The site on chloramphenicol acetyltransferase from Bacilli posed a mixed chemical problem. Aromatic and aliphatic side chains offered surface to bury, but they lay among basic, acidic and polar groups that cost energy to strip of water. The structures and binding outcomes below all came from evaluating modelled interfaces, and none was measured.

Target sequence: MAVICLEGASAVGKTTTSQEIARKTNAYVVPEVNLLFERPKNEPKTWYLERQVERWQMAQEKQSEYDMVILDGDIFQPLNYNWCFDFKVFNQSLAFIYEFYREELSVGRIKFPDKYFYLYTSHSNLKCRKENDQTRKRGNFEKHLEILEPHQRYYEAVNRFEPQLVHLVEANNIEENIGVIINNSPSSSLDRNSGKLLDNIMYWLEQNKSHY

Starting minibinder: NDDDDDDENEELEEELSSVYRQLWDLAAMMLGGPGYLTDEQDEKFDELMEERQELLDKLAANN

Here is the predicted structure of the unmutated complex.
């Protein structure tokens, strides 16, 4: 069965949408790393990357039982999160992350999901939500947009290498979001050259700065 | 490298690992959570970035 991935801010309903699909259909949700695993005191540099491989393996094991398996959050988050911060924050270089994922892809321990759904909302809606959150620093909203906008741009770029892999969903209400996801999900796993896709993404990330 | 530097470096690296973990959790609030940080979380992010740089400077001085 297909493995799909939902991404976007939880404020647009990513996790709620995942859980409602699993309640209404024969679907399984693989939660984010922090809900599945305890962090060790001395966390190896590869720890979070290795947990994403485990999340993929969980999804793969569930494919025979469920009509759809949903990753609540991308297994490639270490790659696109670091790029959103221009590799300046987490002490993980593009080369380090690429070498890890390229090896895991080459030995077949991971693949790209069969479909991505990226949930987004307008900047005015995000601004409204921040102002209702009673914060006092209005200037910080622009700072947060400078991080969030590259995240969506990454998923838009993925489509340039694998057309229709990413479906951008303007988040309206949960029932509309569910309808879009169900109607646009593949019914079975797709055989895709994940190694070539990663290489194309890597080249794009080298040529396109997030400007953090 | 003497034995005192190796022990200090191990402690500094443990602290740095904790700082990276906390920075990641805050980044996830911006990218996977509500899409923004509260004022308190923004202040924490800035404090962690300063602590990160202090730890990196100490490690560089020991090597």
């Amino acid at each position: 069965m297909a493995v799909i991935c939902l991404e976007g801010a939880s404020a647009v309903g990513k996790t709620t949408t995942s859980q409602e699909i699993a309640r209404k259909t024969n679907a399984y949700v693989v939660p984010e790393v922090n809900l599945l695993f305890e962090r060790p005191k001395n966390e190896p540099k590869t720890w979070y990357l290795e947990r994403q491989v485990e999340r993929w393996q969980m999804a793969q094991e569930k494919q025979s039982e469920y009509d759809m398996v949903i990753l609540d959050g991308d297994i490639f988050q270490p790659l696109n999160y670091n790029w959103c911060f221009d590799f300046k924050v987490f002490n993980q270089s593009l080369a380090f992350i690429y070498e890890f994922y390229r090896e895991e892809l080459s030995v077949g321990r991971i693949k790209f999901p069969d479909k991505y759904f990226y949930l987004y909302t307008s900047h005015s809606n995000l601004k409204c939500r921040k102002e209702n959150d009673q914060t006092r620093k209005r200037g910080n909203f622009e700072k947060h947009l400078e991080i969030l906008e590259p995240h969506q741009r990454y998923y838009e770029a993925v489509n340039r290498f694998e057309p229709q892999l990413v479906h951008l969903v303007e988040a309206n209400n949960i029932e509309e979001n569910i309808g879009v996801i169900i109607n646009n999900s593949p019914s079975s796993s797709l055989d895709r050259n994940s190694g070539k896709l990663l290489d194309n993404i890597m080249y794009w990330l080298e040529q396109n700065k997030s400007h953090y | 490298n003497d034995d005192d530097d190796d022990d200090e470096n191990e402690e500094l690296e443990e602290e740095l690992s904790s700082v990276y973990r906390q920075l990641w959790d805050l980044a996830a609030m911006m990218l996977g959570g509500p899409g923004y940080l509260t004022d308190e979380q923004d202040e924490k992010f800035d404090e962690l970035m300063e602590e990160r740089q202090e730890l990196l400077d100490k490690l560089a001085a020991n090597n």

The binder met the target with two helices and their connecting loop. Each mutant was compared with the parent sequence, meaning the best design up to that point. Mutations always refer to the binder.

## Mutant 1

R21G+W24L loosened the predicted grip on the target. In the first helix, W24 had hydrogen bonded to target Y48 and packed against target P78, Y81 and F90. Leucine kept some packing but lost P78 and the hydrogen bond, while G21 hardly reached target R39. The smaller side chains probably left this surface underfilled.

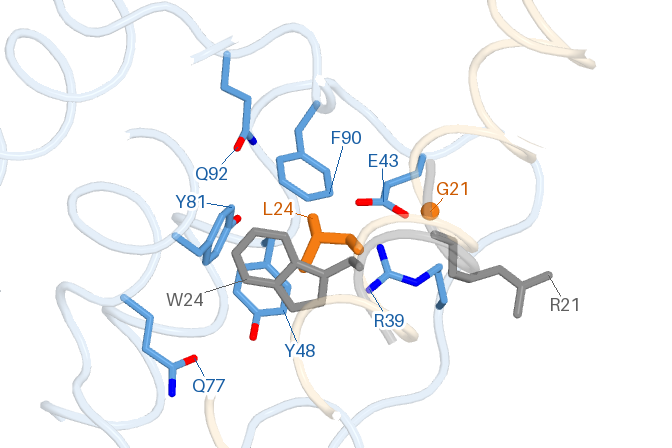
R21G+W24L near target R39, Y48, Y81 and F90, with old side chains gray, new ones orange and target residues blue. In every panel, a dashed line is a polar contact in that particular model; the text counts only contacts that most of the models share.

## Mutant 2

R21V+L31Y+Y36I looked like a much worse binder in the model, and no reliable pose emerged. L31, near the end of the first helix, had nestled among target Y81, C84, I147, L148 and H151. Tyrosine may have been too bulky there, though the other mutations could have contributed.

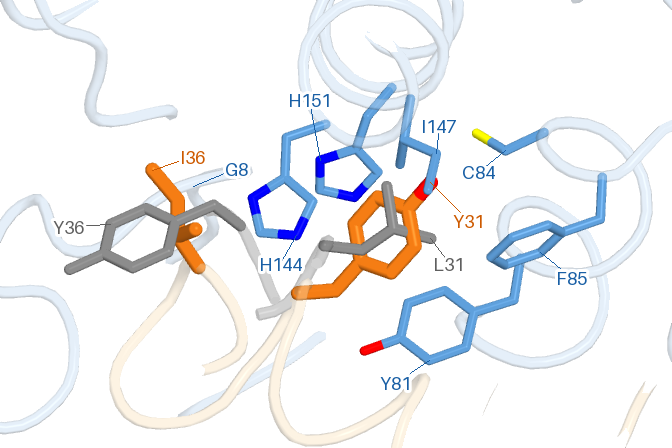
L31Y and Y36I beside target Y81, C84, H144 and I147.

## Mutant 3

D25E+M30Q+L31T left the binder far weaker by prediction, with its placement uncertain. D25 had formed a salt bridge with target R39, and M30 had packed on target F85, H144 and I147. Putting polar groups at both 30 and 31 plausibly spoiled a largely hydrophobic contact.

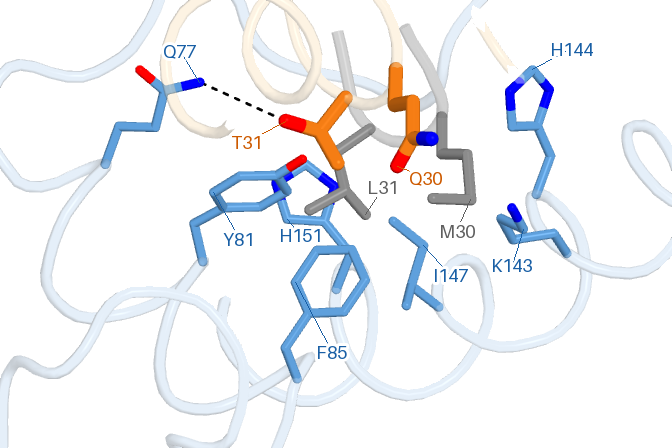
M30Q and L31T near target Y81, F85, H144 and I147.

## Mutant 4

E14G+D46E was predicted to perform on par with the parent sequence. G14 hydrogen bonded to target N42 through its backbone, replacing the bond from E14. In the second helix, E46 lost the aspartate's salt bridge to target K143, which suggested that this pair was dispensable. The starting design remained the parent.

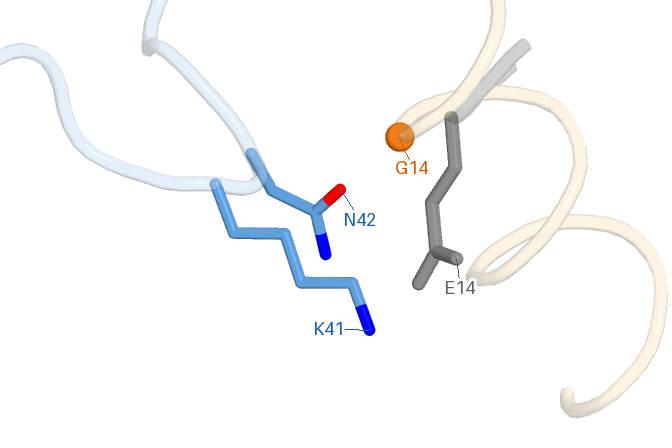
E14G beside target K41 and N42.

## Mutant 5

R21N+M30Y+Y36R tightened the predicted grip. R21 had sat close to the like charge of target R39, whereas neutral N21 hydrogen bonded to target R39 and E43. Y30 packed on target H144 and I147 and bonded to the backbone of target H144 and L145.

In the loop, R36 traded tyrosine's packing for an awkward position near target R129 and R136, so it may have been a passenger. No mutation was tested alone, and all three were carried forward.

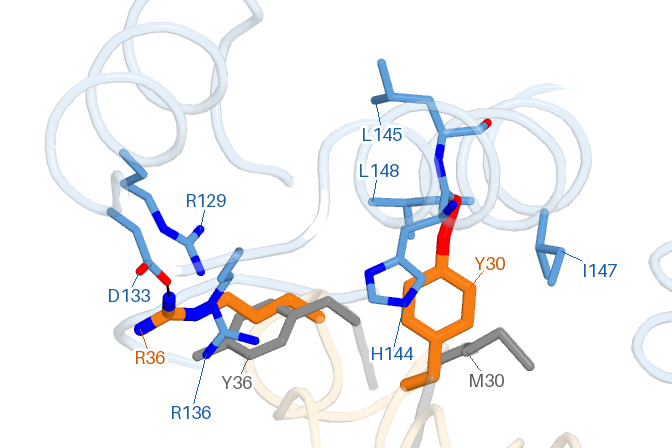
M30Y and Y36R near target R129, R136, H144 and I147.

## Mutant 6

A28K+M49F looked like a better binder than the parent sequence in the model. A28, in the first helix, had only grazed target Y81. Lysine reached a salt bridge with target E32, hydrogen bonded to target Y48 and Q77, and laid its aliphatic stem against Y81. In the second helix, F49 packed on target K88 and Y212, where methionine had touched target V89.

The pose shifted and Y30 lost its hydrogen bonds, but the new contacts apparently outweighed that. Both mutations joined the parent sequence.

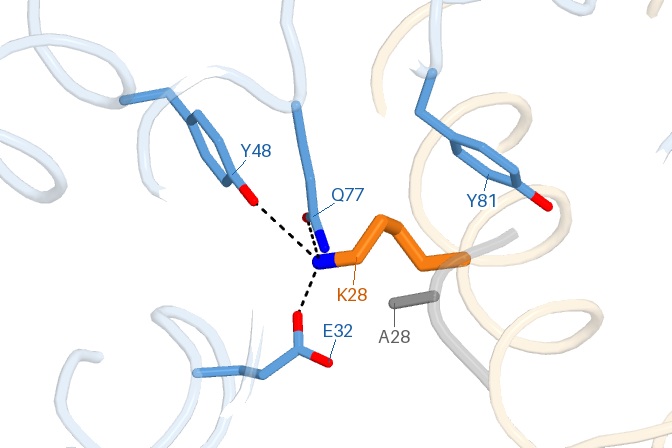
A28K among target E32, Y48, Q77 and Y81.

## Mutant 7

Y30T+E43P+F49L left a much weaker predicted binder that had no dependable pose. It shrank the rings resting on target H144 and on target K88 and Y212. Binder E43 had made little contact, but proline lacks a backbone NH and could have disrupted the second helix.

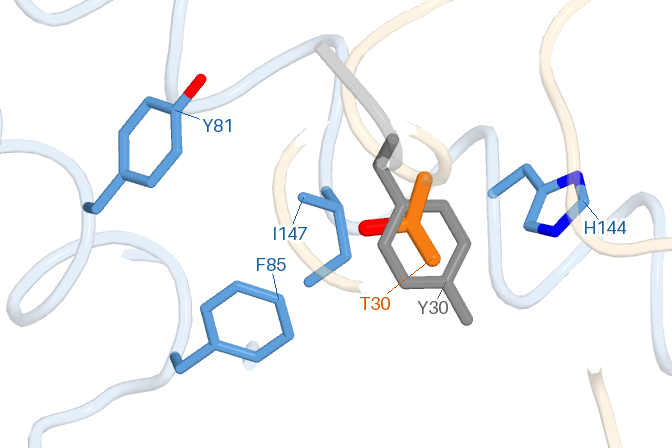
Y30T near target Y81, F85, H144 and I147.

## Mutant 8

N21Y+R52Y performed far worse than the parent sequence in the calculation, and could not be placed confidently. N21 had bonded to target R39 and E43, and R52, in the second helix, to the backbone of target K88. Rigid rings may have been unable to reproduce that geometry.

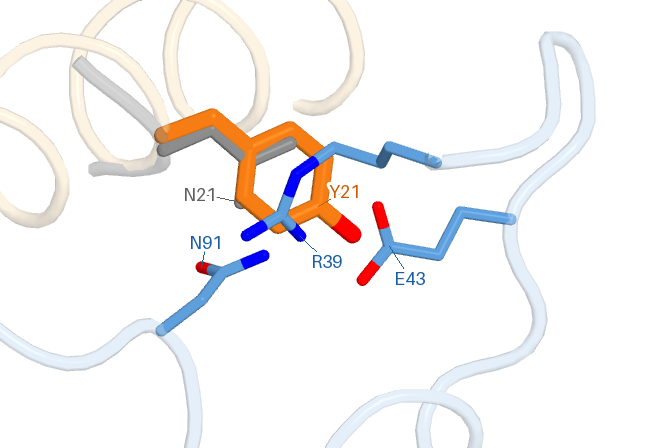
N21Y, overlaid on the parent's pose, near target R39, E43 and N91.

## Mutant 9

G35I+L37I made the predicted grip much looser. I35 found no consistent partner, and I37 kept the backbone hydrogen bond from L37 to target N140. The contacts did little to explain the drop, though beta-branched residues might have strained the loop.

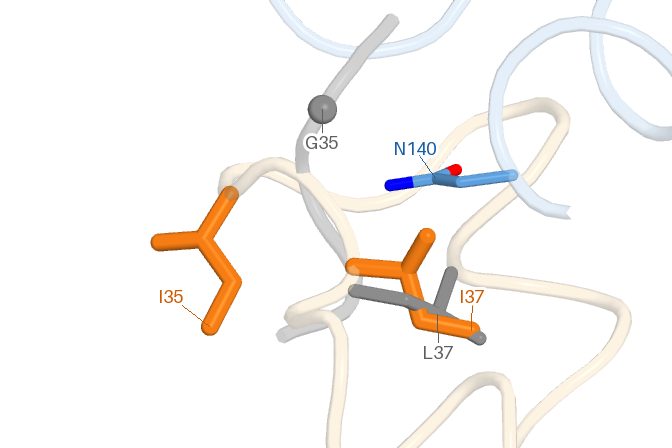
G35I+L37I near target N140, with the parent overlaid on the new pose.

## Mutant 10

K28R+D39N looked like a far worse binder in the model. Arginine kept the positive charge but lost the salt bridge to target E32 and the bonds to target Y48 and Q77, ending up near the like charge of target R39. W24 also lost its bond to Y48.

N39, in the second helix, went from packing on target K137 to bonding with its backbone. The likelier culprit was the broad guanidinium group fitting poorly where lysine's compact tip had sat.

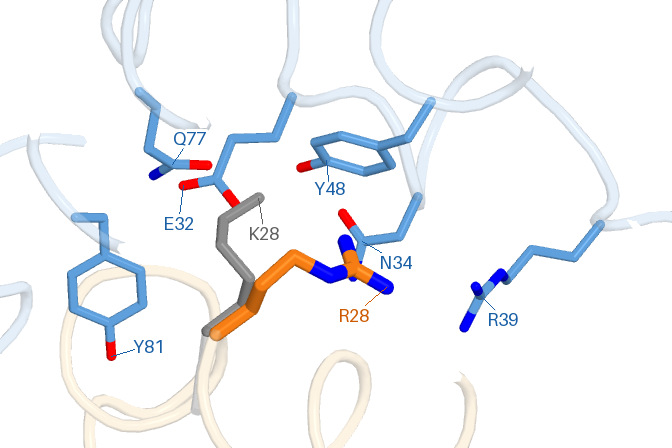
K28R among target E32, R39, Y48, Q77 and Y81.

## Mutant 11

R36M+R52K left the binder much weaker by prediction, without a trustworthy pose. R36 had only brushed target A11 and H144, while R52 had packed on target K88 and bonded to its backbone. Lysine may have been a poor substitute for that donor, though methionine's effect could not be separated.

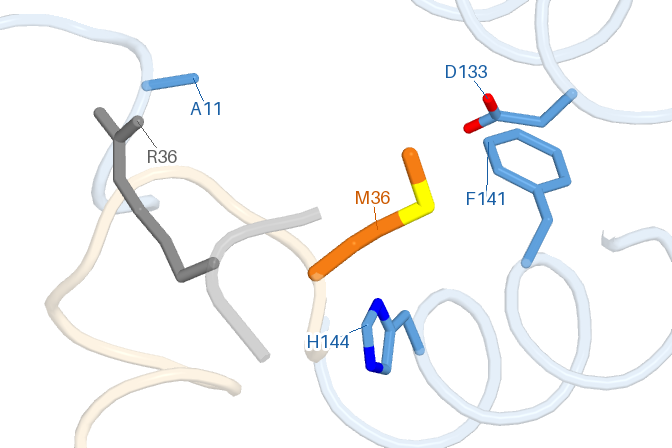
R36M near target A11, D133, F141 and H144.

## Mutant 12

Y30N+G33Y was computed to perform far worse than the parent sequence. N30 swapped packing on target H144 for a hydrogen bond, and Y33, in the loop, added packing on target F141 and H144 where glycine had made almost none. However, N21 lost its bond to target E43 and W24 its bond to target Y48, so the local gains may have unseated the first helix.

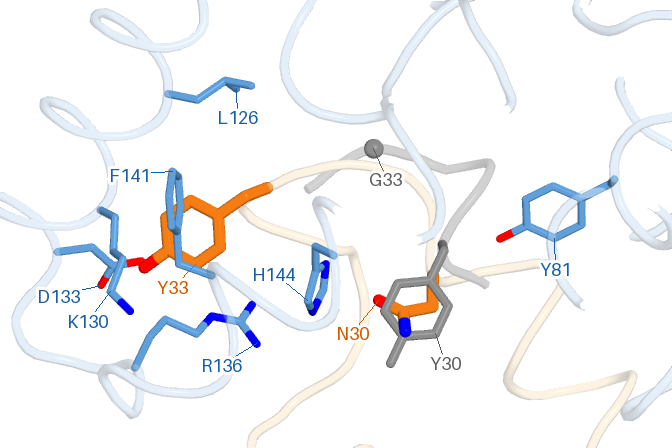
Y30N+G33Y near target Y81, F141 and H144, with the parent overlaid on the new pose.

## Mutant 13

L31V+G33M+P34D greatly loosened the modelled grip. V31 still packed on target Y81 and also met target I147, but M33 scarcely touched the target and D34 gave up proline's packing on target F141. Replacing both glycine and proline could have changed the loop's preferred shape.

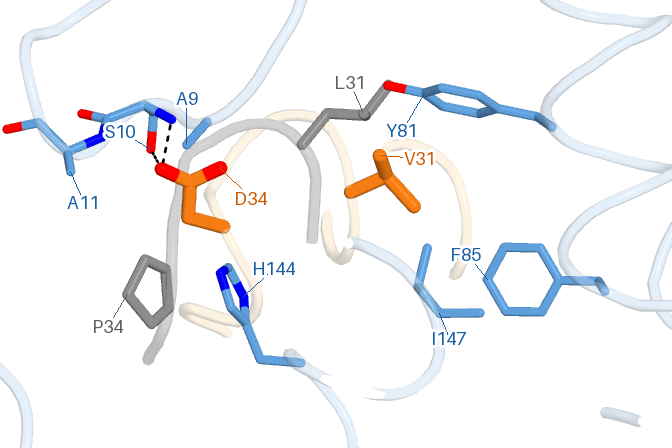
L31V and P34D near target S10, A11, Y81 and I147.

## Mutant 14

Y20I+L23Y+G33S looked like a much worse binder in the model and yielded no convincing pose. In the first helix, Y20 had spread across the target loop from K88 to N91, with L23 against target V89. Moving the ring may have spoiled that fit, but G33 was replaced too.

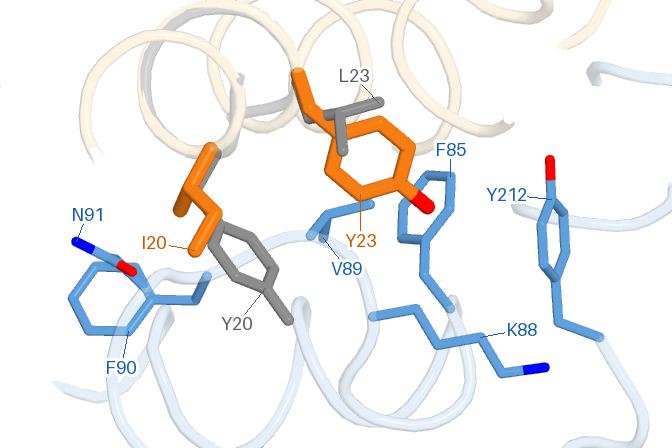
Y20I and L23Y, overlaid on the parent's pose, beside target K88, V89, F90 and N91.

## Mutant 15

N21Q+D39Q left an about equally good predicted binder. Q21 kept the bond to target E43 and the packing on target R39, though not the bond to R39. Q39 lost contact with target K137. A longer amide thus seemed tolerable at 21, but the parent sequence was retained.

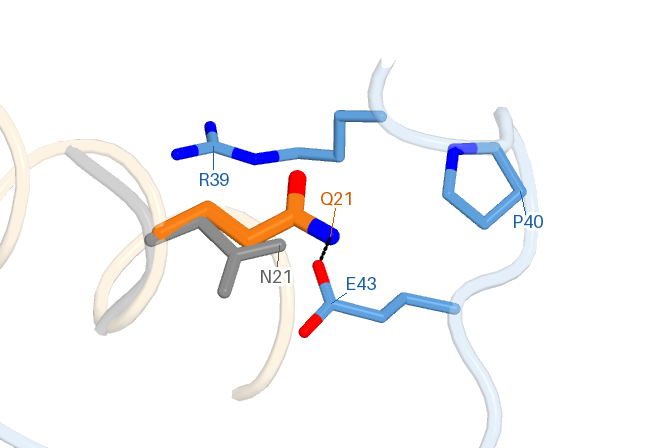
N21Q beside target R39, P40 and E43.

## Mutant 16

Y20H+D42E performed far worse against the target in the prediction. H20 gained a hydrogen bond to target N91 but lost tyrosine's packing on target K88 and F90. In the second helix, E42 still touched target N140 but lost the salt bridge to target K143. Ring size and acid length may both have mattered.

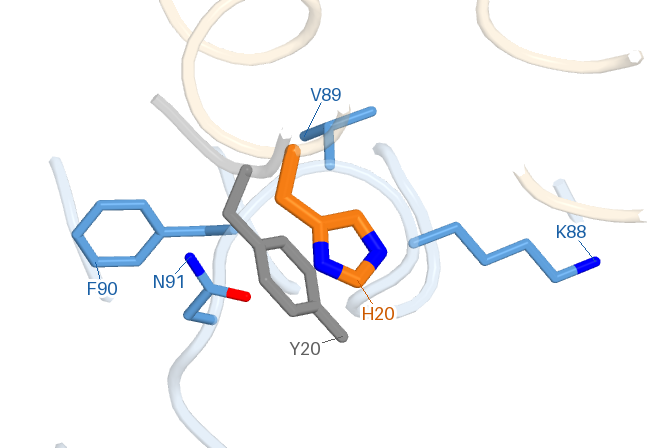
Y20H beside target K88, V89, F90 and N91.

## Mutant 17

Y30I+R36Y made the predicted grip tighter. Y30 had been packing only on target H144, whereas I30 also reached target F85 and I147. The restored Y36 packed on target R136 and H144, where arginine had made little contact.

Binder L31 also gained packing on target C84 and F85 and a backbone hydrogen bond to target A9. Isoleucine may have let the helix end sit more snugly, while tyrosine removed a positive charge from a basic neighborhood. Both mutations were kept.

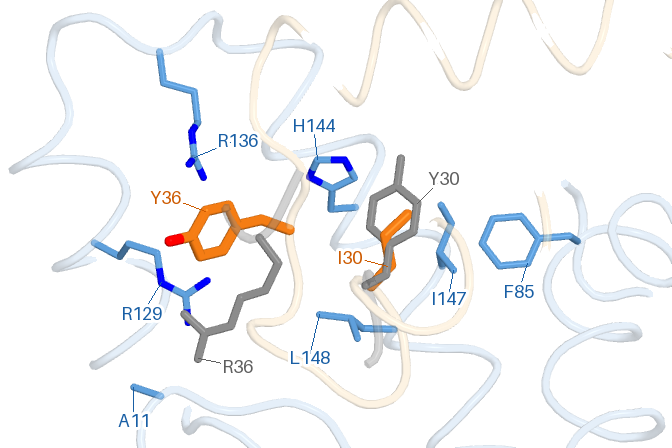
Y30I+R36Y among target F85, R136, H144 and I147.

## What the target wanted

Mutant 17 was the best design overall, predicted to bind far better than the start and with a confidently modelled interface. Its net mutations were R21N+A28K+M30I+M49F.

Final sequence: NDDDDDDENEELEEELSSVYNQLWDLAKMILGGPGYLTDEQDEKFDELFEERQELLDKLAANN

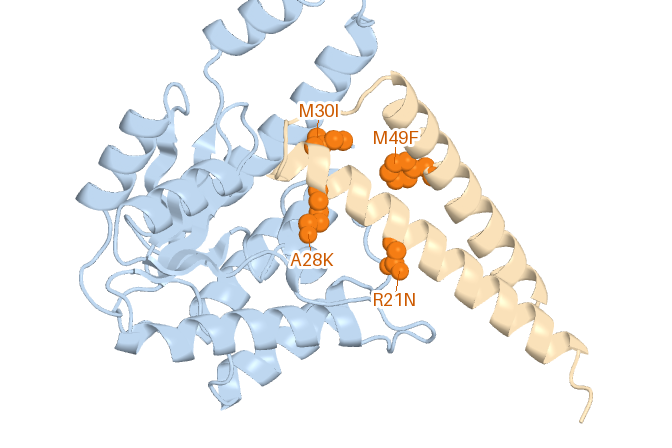
The final complex, with the target pale blue, the binder pale orange and side chains differing from the start as orange spheres.

Because mutations always came in groups, the preferences at single positions remained inferences. The predictions favored a largely hydrophobic face on the first helix: large aromatics at 20 and 24 against target K88 to N91, Y48 and Y81, with isoleucine at 30 and leucine at 31 against target F85, I147 and their neighbors. Alongside it, they favored a neutral amide at 21 for target R39 and E43, and lysine at 28 for target E32.

In the loop, they favored tyrosine at 36 against target R136 and H144. On the second helix, they favored aspartate at 42 for target K143, phenylalanine at 49 against target K88, V89 and Y212, and arginine at 52 for the K88 backbone.

The predictions argued against smaller side chains at 20 and 24, polar residues such as threonine, asparagine or glutamine at 30, and replacing L31 or the loop's G33, P34 and G35. Keeping the charge was no guarantee either, since K28R, D42E and R52K each appeared in a mutant predicted to bind far more weakly.